Minibinder edits against a DUF3889 domain-containing protein from Ammoniphilus

Target sequence: MKNSPRFFPRTFLTCLLLIFVFTQSIYAQEQEPDYAKWGEAAIAEVKKQYPESQETDYEYLGRKRVSQTESQDTFEFRVTTGGQKKLVRAYVSFHPQTNKLVRVRLTEVQP

Starting binder: SEQERALRLLRRIDEIIRRYGVKPGRVVRRLVEAYEAGRLRPPTERERKNIPFVYAHLKRKLA

A model of the two together, with the target as the first chain:
């Protein structure tokens, strides 16, 4: 029985590469939640005020509307600084229609 | 659905943890442990919101 080598067409390999690239694009285009950027702002502020903290245990606590022009996302961090564990809340205020950052405020909770 | 999306992202987080050894926050870490043990219950609203936040943050760390 003669086994003709199947031409492994460049179109097939090209299609596999395009499917792989397309799959990567779909995962990269998985919509991150809008509060992810506020979380990064909170993380940056925690690193700024607690520069000795090397590992941060973090949690998103939710959103509340403060007014028609201000919403607030709250994040909570467990930091270790000076050998002490501290619980820090970050309140990220933003304008809900423009998506502009208004302020980031950190508060230590549970001394 | 929101639950299906949360489970999909949790699976991706599990893959990132296993490959790169990064540690997410306690909420998502407990969910990953339950997922690996086959004991995952439907996540709460708070848990569902933390999953995509952690995924986005881990992706940024690895980029």

All structures and binding outcomes described here were predicted by computation, and none was measured.

1. The edit p.Lys59Thr replaced a lysine in binder helix 3 that had no steady target contact. For this mutant, the predicted strength of binding shrank sharply, and the binder could not be placed reliably. No lost contact explained this, though β-branched threonine may have suited the helix poorly.

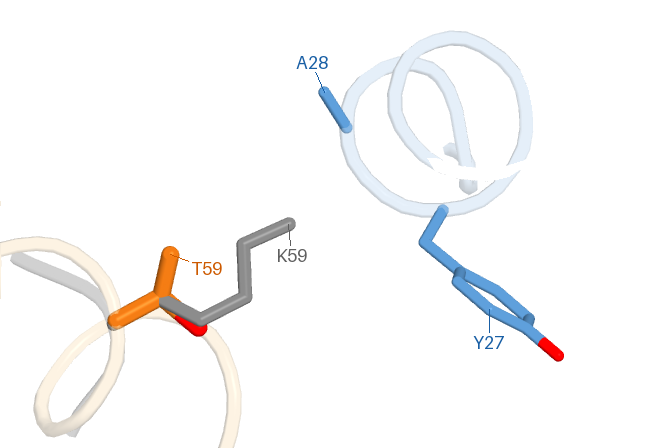
The p.Lys59Thr mutant overlaid on the earlier pose, with the old side chain gray, the new one orange and target Tyr27 and Ala28 blue. Dashes in these pictures mark polar contacts in a single prediction; only those that persist from model to model count as bonds in the text.

2. This mutant combined p.Lys49Tyr, p.Tyr55Asn and p.Leu58Ile in helix 3. Lys49 had packed on target Tyr60 and hydrogen-bonded through its backbone to target Tyr35. Leu58 had grazed target Tyr58, and Tyr55 had no steady partner. Predicted binding was greatly diminished. No dependable pose emerged, and the three effects could not be separated.

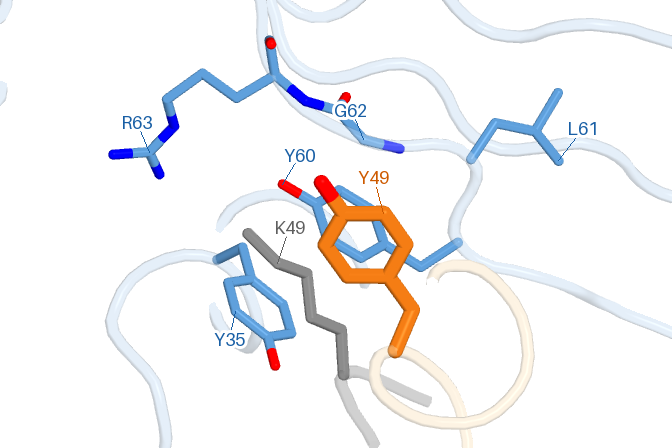
The p.Lys49Tyr edit overlaid on the earlier pose near target Tyr35, Tyr60 and Leu61.

3. The edit p.Leu9Ile changed a helix 1 residue with no lasting target contact. The mutant was expected to bind far less avidly than the best design so far. Its placement was uncertain. Contacts offered no explanation, but branching nearer the backbone may have disturbed the binder's own packing.

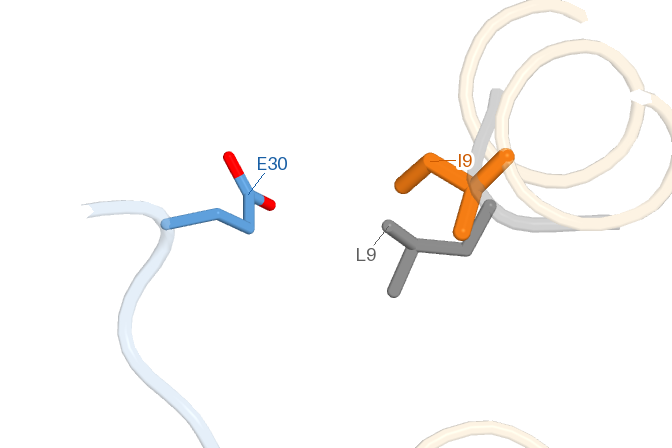
The p.Leu9Ile edit overlaid on the earlier pose near target Glu30.

4. Next came p.Gly25Pro, p.Lys49Leu and p.Lys59Arg. Gly25, in the loop before helix 2, had brushed target Asp57 and Tyr58. Lys49 had met target Tyr35 and Tyr60, while Lys59 lacked a steady partner. The edits greatly strengthened predicted binding, and all three were carried forward. Pro25 packed on target Tyr58, Leu49 kept the lysine's contacts, and Arg59 lightly touched target Ala28 and Glu32. Proline may have stiffened the loop while adding a nonpolar surface, but no edit was isolated.

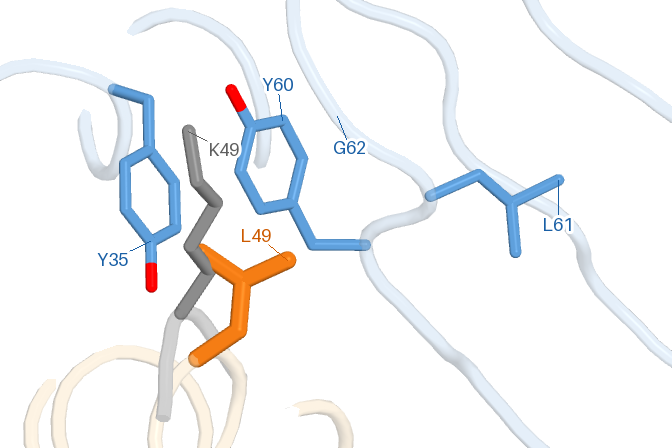
The p.Lys49Leu edit beside target Tyr35, Tyr60 and Leu61.

5. This mutant paired p.Pro25Lys with p.Arg26Tyr. Pro25 had rested on target Tyr58. Arg26, in helix 2, had held target Asp57 by a salt bridge, packing and a backbone hydrogen bond, despite lying near the positive target Arg78 and Lys85. The predicted strength of binding fell steeply, leaving no trustworthy pose. Losing the proline ring, the salt bridge or both may have been responsible.

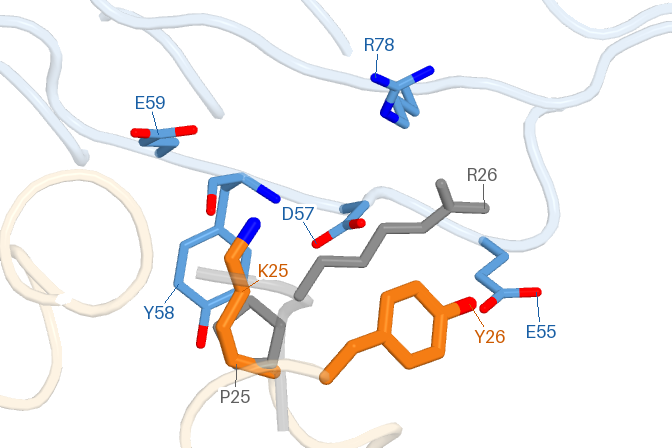
The p.Pro25Lys and p.Arg26Tyr edits overlaid on the earlier pose near target Asp57, Tyr58 and Arg78.

6. The edit p.Arg8Thr shortened a helix 1 side chain that had only grazed target Gln31. Predicted binding was roughly preserved, and the edit was not adopted. Thr8 made no steady contact, suggesting that the arginine had contributed little in this design.

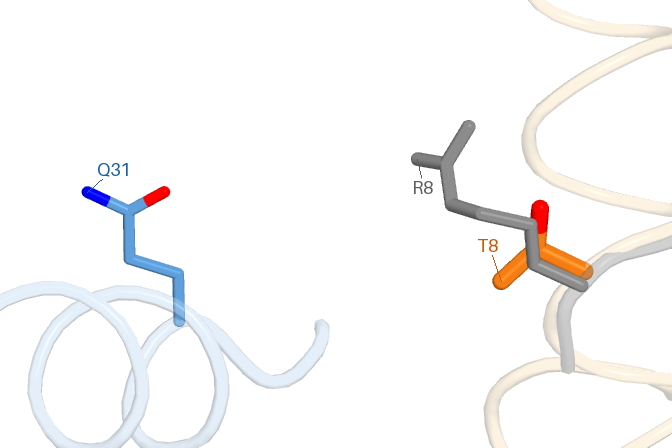
The p.Arg8Thr edit near target Gln31.

7. Here p.Val27Tyr accompanied p.Asn50Ile. Val27, in helix 2, had packed on target Glu59. Asn50, in helix 3, had packed on target Tyr60 and hydrogen-bonded to its backbone. The mutant was expected to bind much less avidly than the best design so far, and its docking was unresolved. Isoleucine's side chain could not supply that hydrogen bond, and tyrosine may have crowded the target strand.

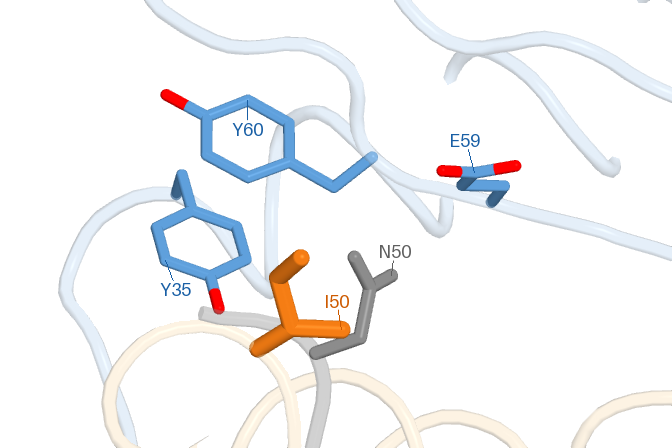
The p.Asn50Ile edit overlaid on the earlier pose near target Tyr35, Glu59 and Tyr60.

8. The edit p.Pro25Trp enlarged the loop residue that lay against target Tyr58. It weakened predicted binding severely. The pose shifted, and Trp25 scarcely reached that tyrosine. Binder Phe53 lost contact with target Gly39, and binder His57 lost its hydrogen bond to target Glu40 and its packing on target Ile43. The bulky ring probably displaced helix 3 from the target helix.

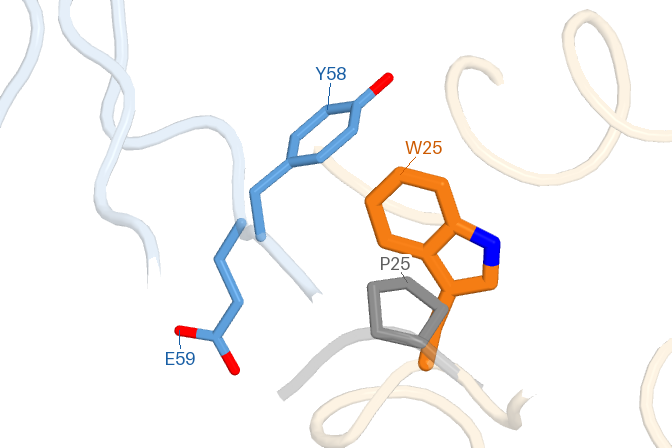
The p.Pro25Trp edit near target Tyr58 and Glu59, with the old binder overlaid on the new pose.

9. The edits p.Asn50Trp and p.Ala56Tyr introduced aromatic rings into helix 3. Asn50 had bonded to the backbone of target Tyr60, and Ala56 had packed on target Glu32. For this mutant, the predicted strength of binding shrank greatly, and no reliable pose was found. Either ring may have been too large for its site.

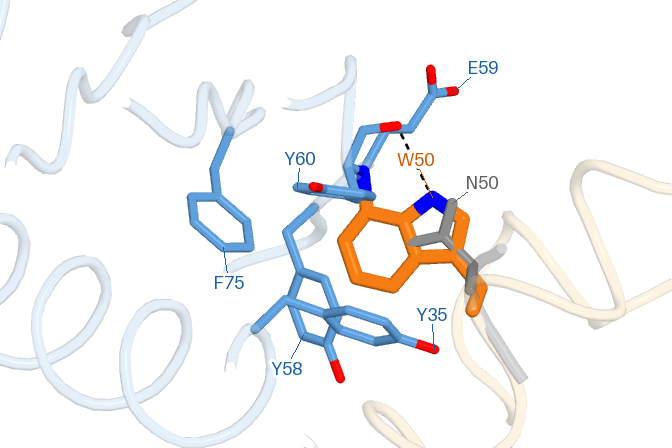
The p.Asn50Trp edit near target Tyr35, Tyr58, Glu59 and Tyr60.

10. This mutant carried p.Arg5Leu, p.Arg26His and p.Phe53Asn. Arg5, in helix 1, had hydrogen-bonded to the backbone of target Gln31, and Arg26 had paired with target Asp57. Phe53, in helix 3, had nestled among target Tyr35, Gly39, Tyr58, Tyr60 and Phe75. Predicted binding was greatly diminished. In a different pose, Leu5 had no steady partner, and His26 traded the salt bridge for hydrogen bonds to target Asp57 and Arg78. Asn53 packed on and hydrogen-bonded with only target Tyr35 and Tyr58. Underfilling this aromatic pocket was one likely cost.

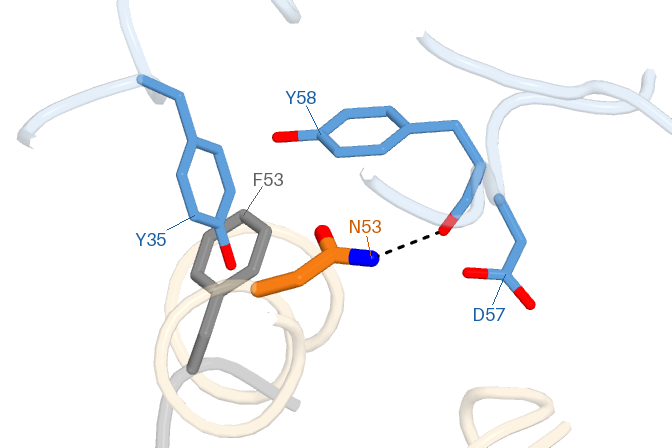
The p.Phe53Asn edit near target Tyr35 and Tyr58, with the old binder overlaid on the new pose.

11. The next edits were p.Arg8Glu, p.Arg26Tyr and p.Leu49Arg. Arg8 had skimmed target Gln31, Arg26 had paired with target Asp57, and Leu49 had met target Tyr35 and Tyr60. The mutant was expected to bind less avidly than the best design so far. Glu8 had no steady contact. Tyr26 kept the backbone bond and packed on target Arg78, while Arg49 added packing on target Leu61 and a bond to the target Tyr60 backbone. These gains may not have offset the lost salt bridge.

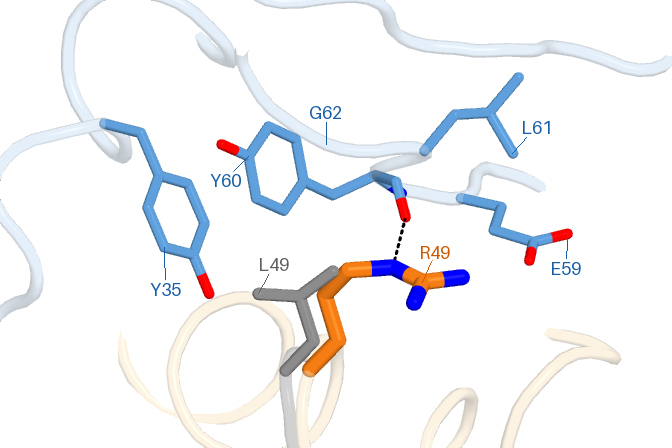
The p.Leu49Arg edit beside target Tyr35, Tyr60 and Leu61.

12. This mutant combined p.Asn50Tyr, p.Ala56Tyr and p.Arg59Trp. Asn50 had engaged target Tyr60, Ala56 had rested on target Glu32, and Arg59 had brushed target Ala28 and Glu32. The edits weakened predicted binding sharply, leaving the pose uncertain. As in mutant 9, added bulk along helix 3 may have prevented a close approach.

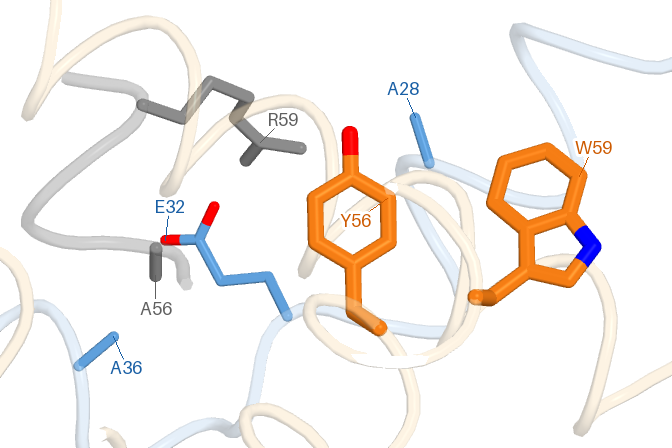
The p.Ala56Tyr and p.Arg59Trp edits overlaid on the earlier pose near target Ala28, Glu32 and Ala36.

13. The edit p.Asn50Asp kept the shape of the residue bonded to the target Tyr60 backbone but made it acidic. The predicted strength of binding dropped steeply, with no credible pose. Like the other replacements here, aspartate lacked the amide, which probably matched the target's backbone groups. Its charge may also have repelled target Glu59.

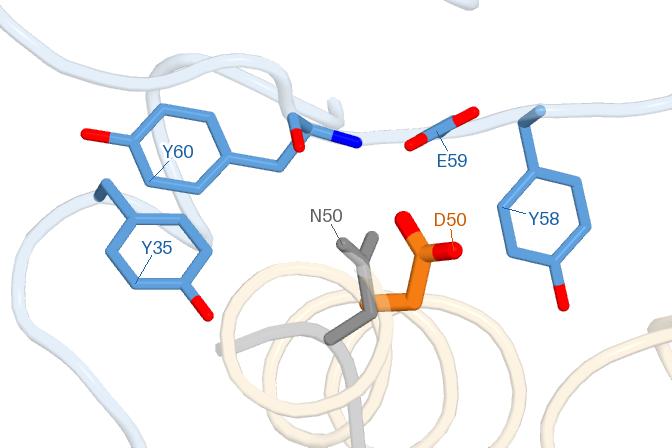
The p.Asn50Asp edit overlaid on the earlier pose near target Glu59 and Tyr60.

14. Helix 3 received p.Phe53Ile, p.Arg59Met and p.Arg60Lys. Phe53 had filled the aromatic pocket, Arg59 had grazed target Ala28 and Glu32, and Arg60 had formed a salt bridge with target Glu32 and packed on target Glu40. Predicted binding was diminished, and the pose shifted. Ile53 kept the three target tyrosines but missed target Gly39 and Phe75. Met59 had no steady contact, and Lys60 retained only the packing. Poorer pocket filling and the missing salt bridge were both plausible causes.

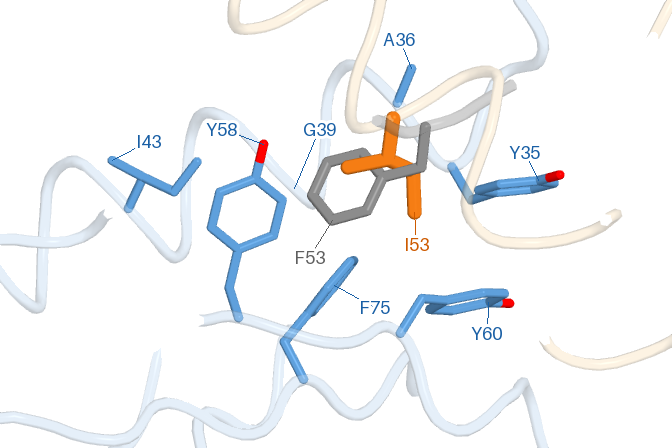
The p.Phe53Ile edit among target Tyr35, Gly39, Tyr58, Tyr60 and Phe75.

15. Here p.Pro25Trp was paired with p.Arg59Asn. Pro25 had packed on target Tyr58, and Arg59 had lightly touched target Ala28 and Glu32. The mutant was expected to bind far less avidly than the best design so far. Trp25 packed on target Asp57 and Tyr58, and Asn59 had no steady partner. Binder Arg26 stopped packing on target Asp57, and binder His57 again lost target Glu40 and Ile43. The resemblance to mutant 8 pointed to the tryptophan.

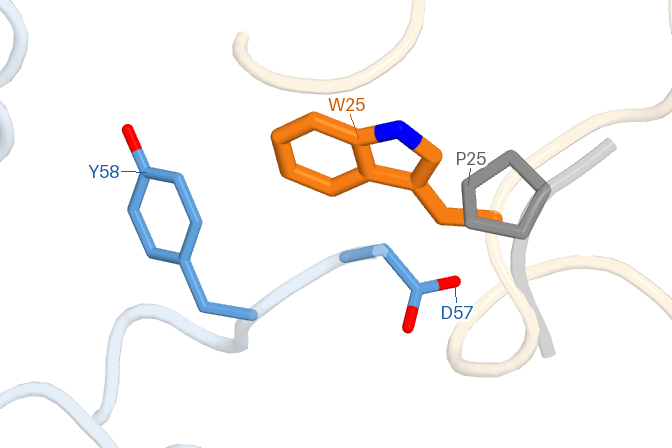
The p.Pro25Trp edit near target Asp57 and Tyr58, with the old binder overlaid on the new pose.

16. The edit p.Arg29Gln removed a charge from a helix 2 position without steady target contact. It strengthened predicted binding and was carried forward. Gln29 made no steady contact either, so the interface did not explain the gain.

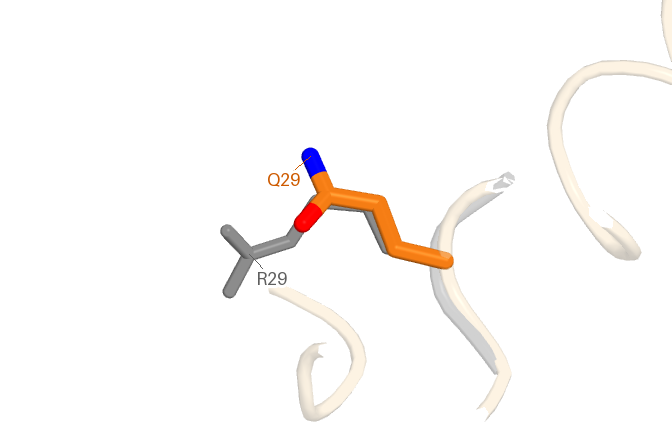
The p.Arg29Gln edit, with no target residue close enough to draw.

17. This mutant carried p.Arg46Lys, p.Leu49Ala and p.Pro52Ser in helix 3. Arg46 had packed and formed a salt bridge with target Glu59, Leu49 had met target Tyr35 and Tyr60, and Pro52 had rested on target Pro33. The predicted strength of binding shrank. Lys46 engaged target Leu61 instead, Ala49 packed on both tyrosines without the backbone bond, and Ser52 kept its partner. Binder Phe53 exchanged target Tyr35 for target Phe77. The lost salt bridge and backbone bond may both have mattered.

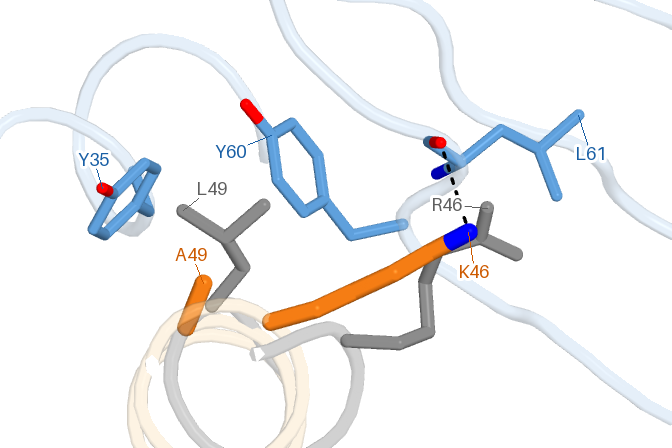
The p.Arg46Lys and p.Leu49Ala edits near target Tyr35, Tyr60 and Leu61, with the old binder overlaid on the new pose.

18. The edit p.Ala34Glu put an acid at a helix 2 position with no steady target contact. Predicted binding was diminished. Glu34 also found no partner, so any explanation probably lay outside the direct contacts.

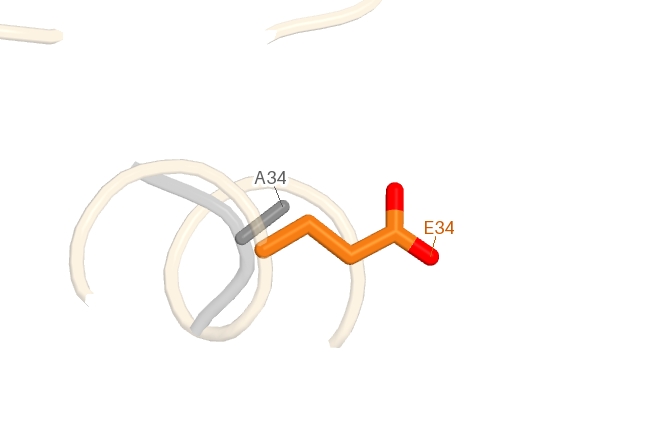
The p.Ala34Glu edit, with no target residue close enough to draw.

19. The edits p.Val27Ile and p.Pro52Ala changed residues that had packed on target Glu59 and Pro33, respectively. The mutant was expected to bind more avidly than the best design so far, and both edits were kept. Each new residue retained its partner. Binder Leu49 gained packing on target Tyr35, while binder Arg46 lost packing on target Glu59 but kept its salt bridge. Isoleucine may have fitted more snugly, or alanine may have regularized helix 3.

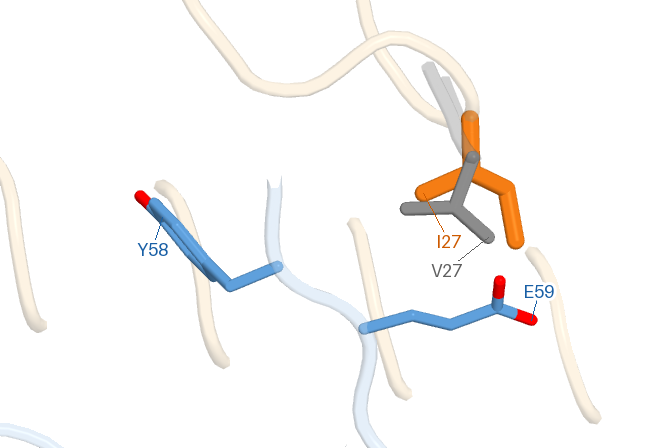
The p.Val27Ile edit beside target Tyr58 and Glu59.

Mutant 19 was the best design overall, with a confidently modelled interface and far better predicted binding than the start. It carried p.Gly25Pro, p.Val27Ile, p.Arg29Gln, p.Lys49Leu, p.Pro52Ala and p.Lys59Arg.

Final binder: SEQERALRLLRRIDEIIRRYGVKPPRIVQRLVEAYEAGRLRPPTERERLNIAFVYAHLRRKLA

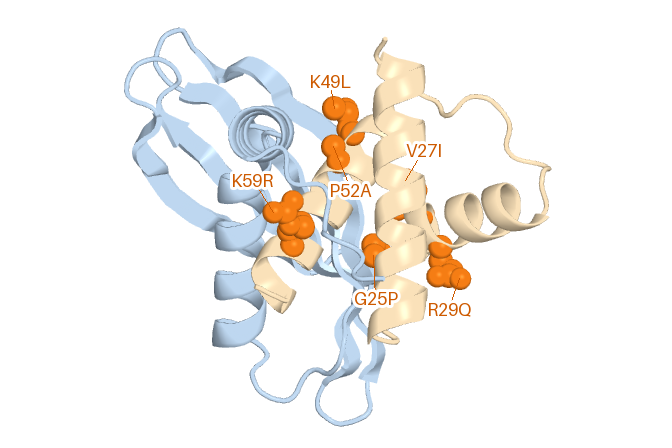
The final complex, with the target pale blue, the binder pale orange and side chains differing from the start as orange spheres.

For this target, the predictions favored a helix 3 centered on an aromatic Phe53, packed among target Tyr35, Ala36, Gly39, Tyr58 and Phe75. Around it, they favored the Asn50 amide at the target Tyr60 backbone, His57 at target Glu40 and Ile43, and compact or aliphatic side chains at binder positions 25, 27, 49, 52 and 56. Binder Arg26, Arg46 and Arg60 matched the acidic target Asp57, Glu59 and Glu32, although these arginines and Phe53 were only ever replaced alongside other edits.

The predictions most clearly disfavored tryptophan at binder position 25 and aspartate at 50, along with combinations that put large rings at 50 and 56. They also argued against isoleucine at 9, glutamate at 34 and threonine at 59, even though the residues these replaced had no steady contact with the target.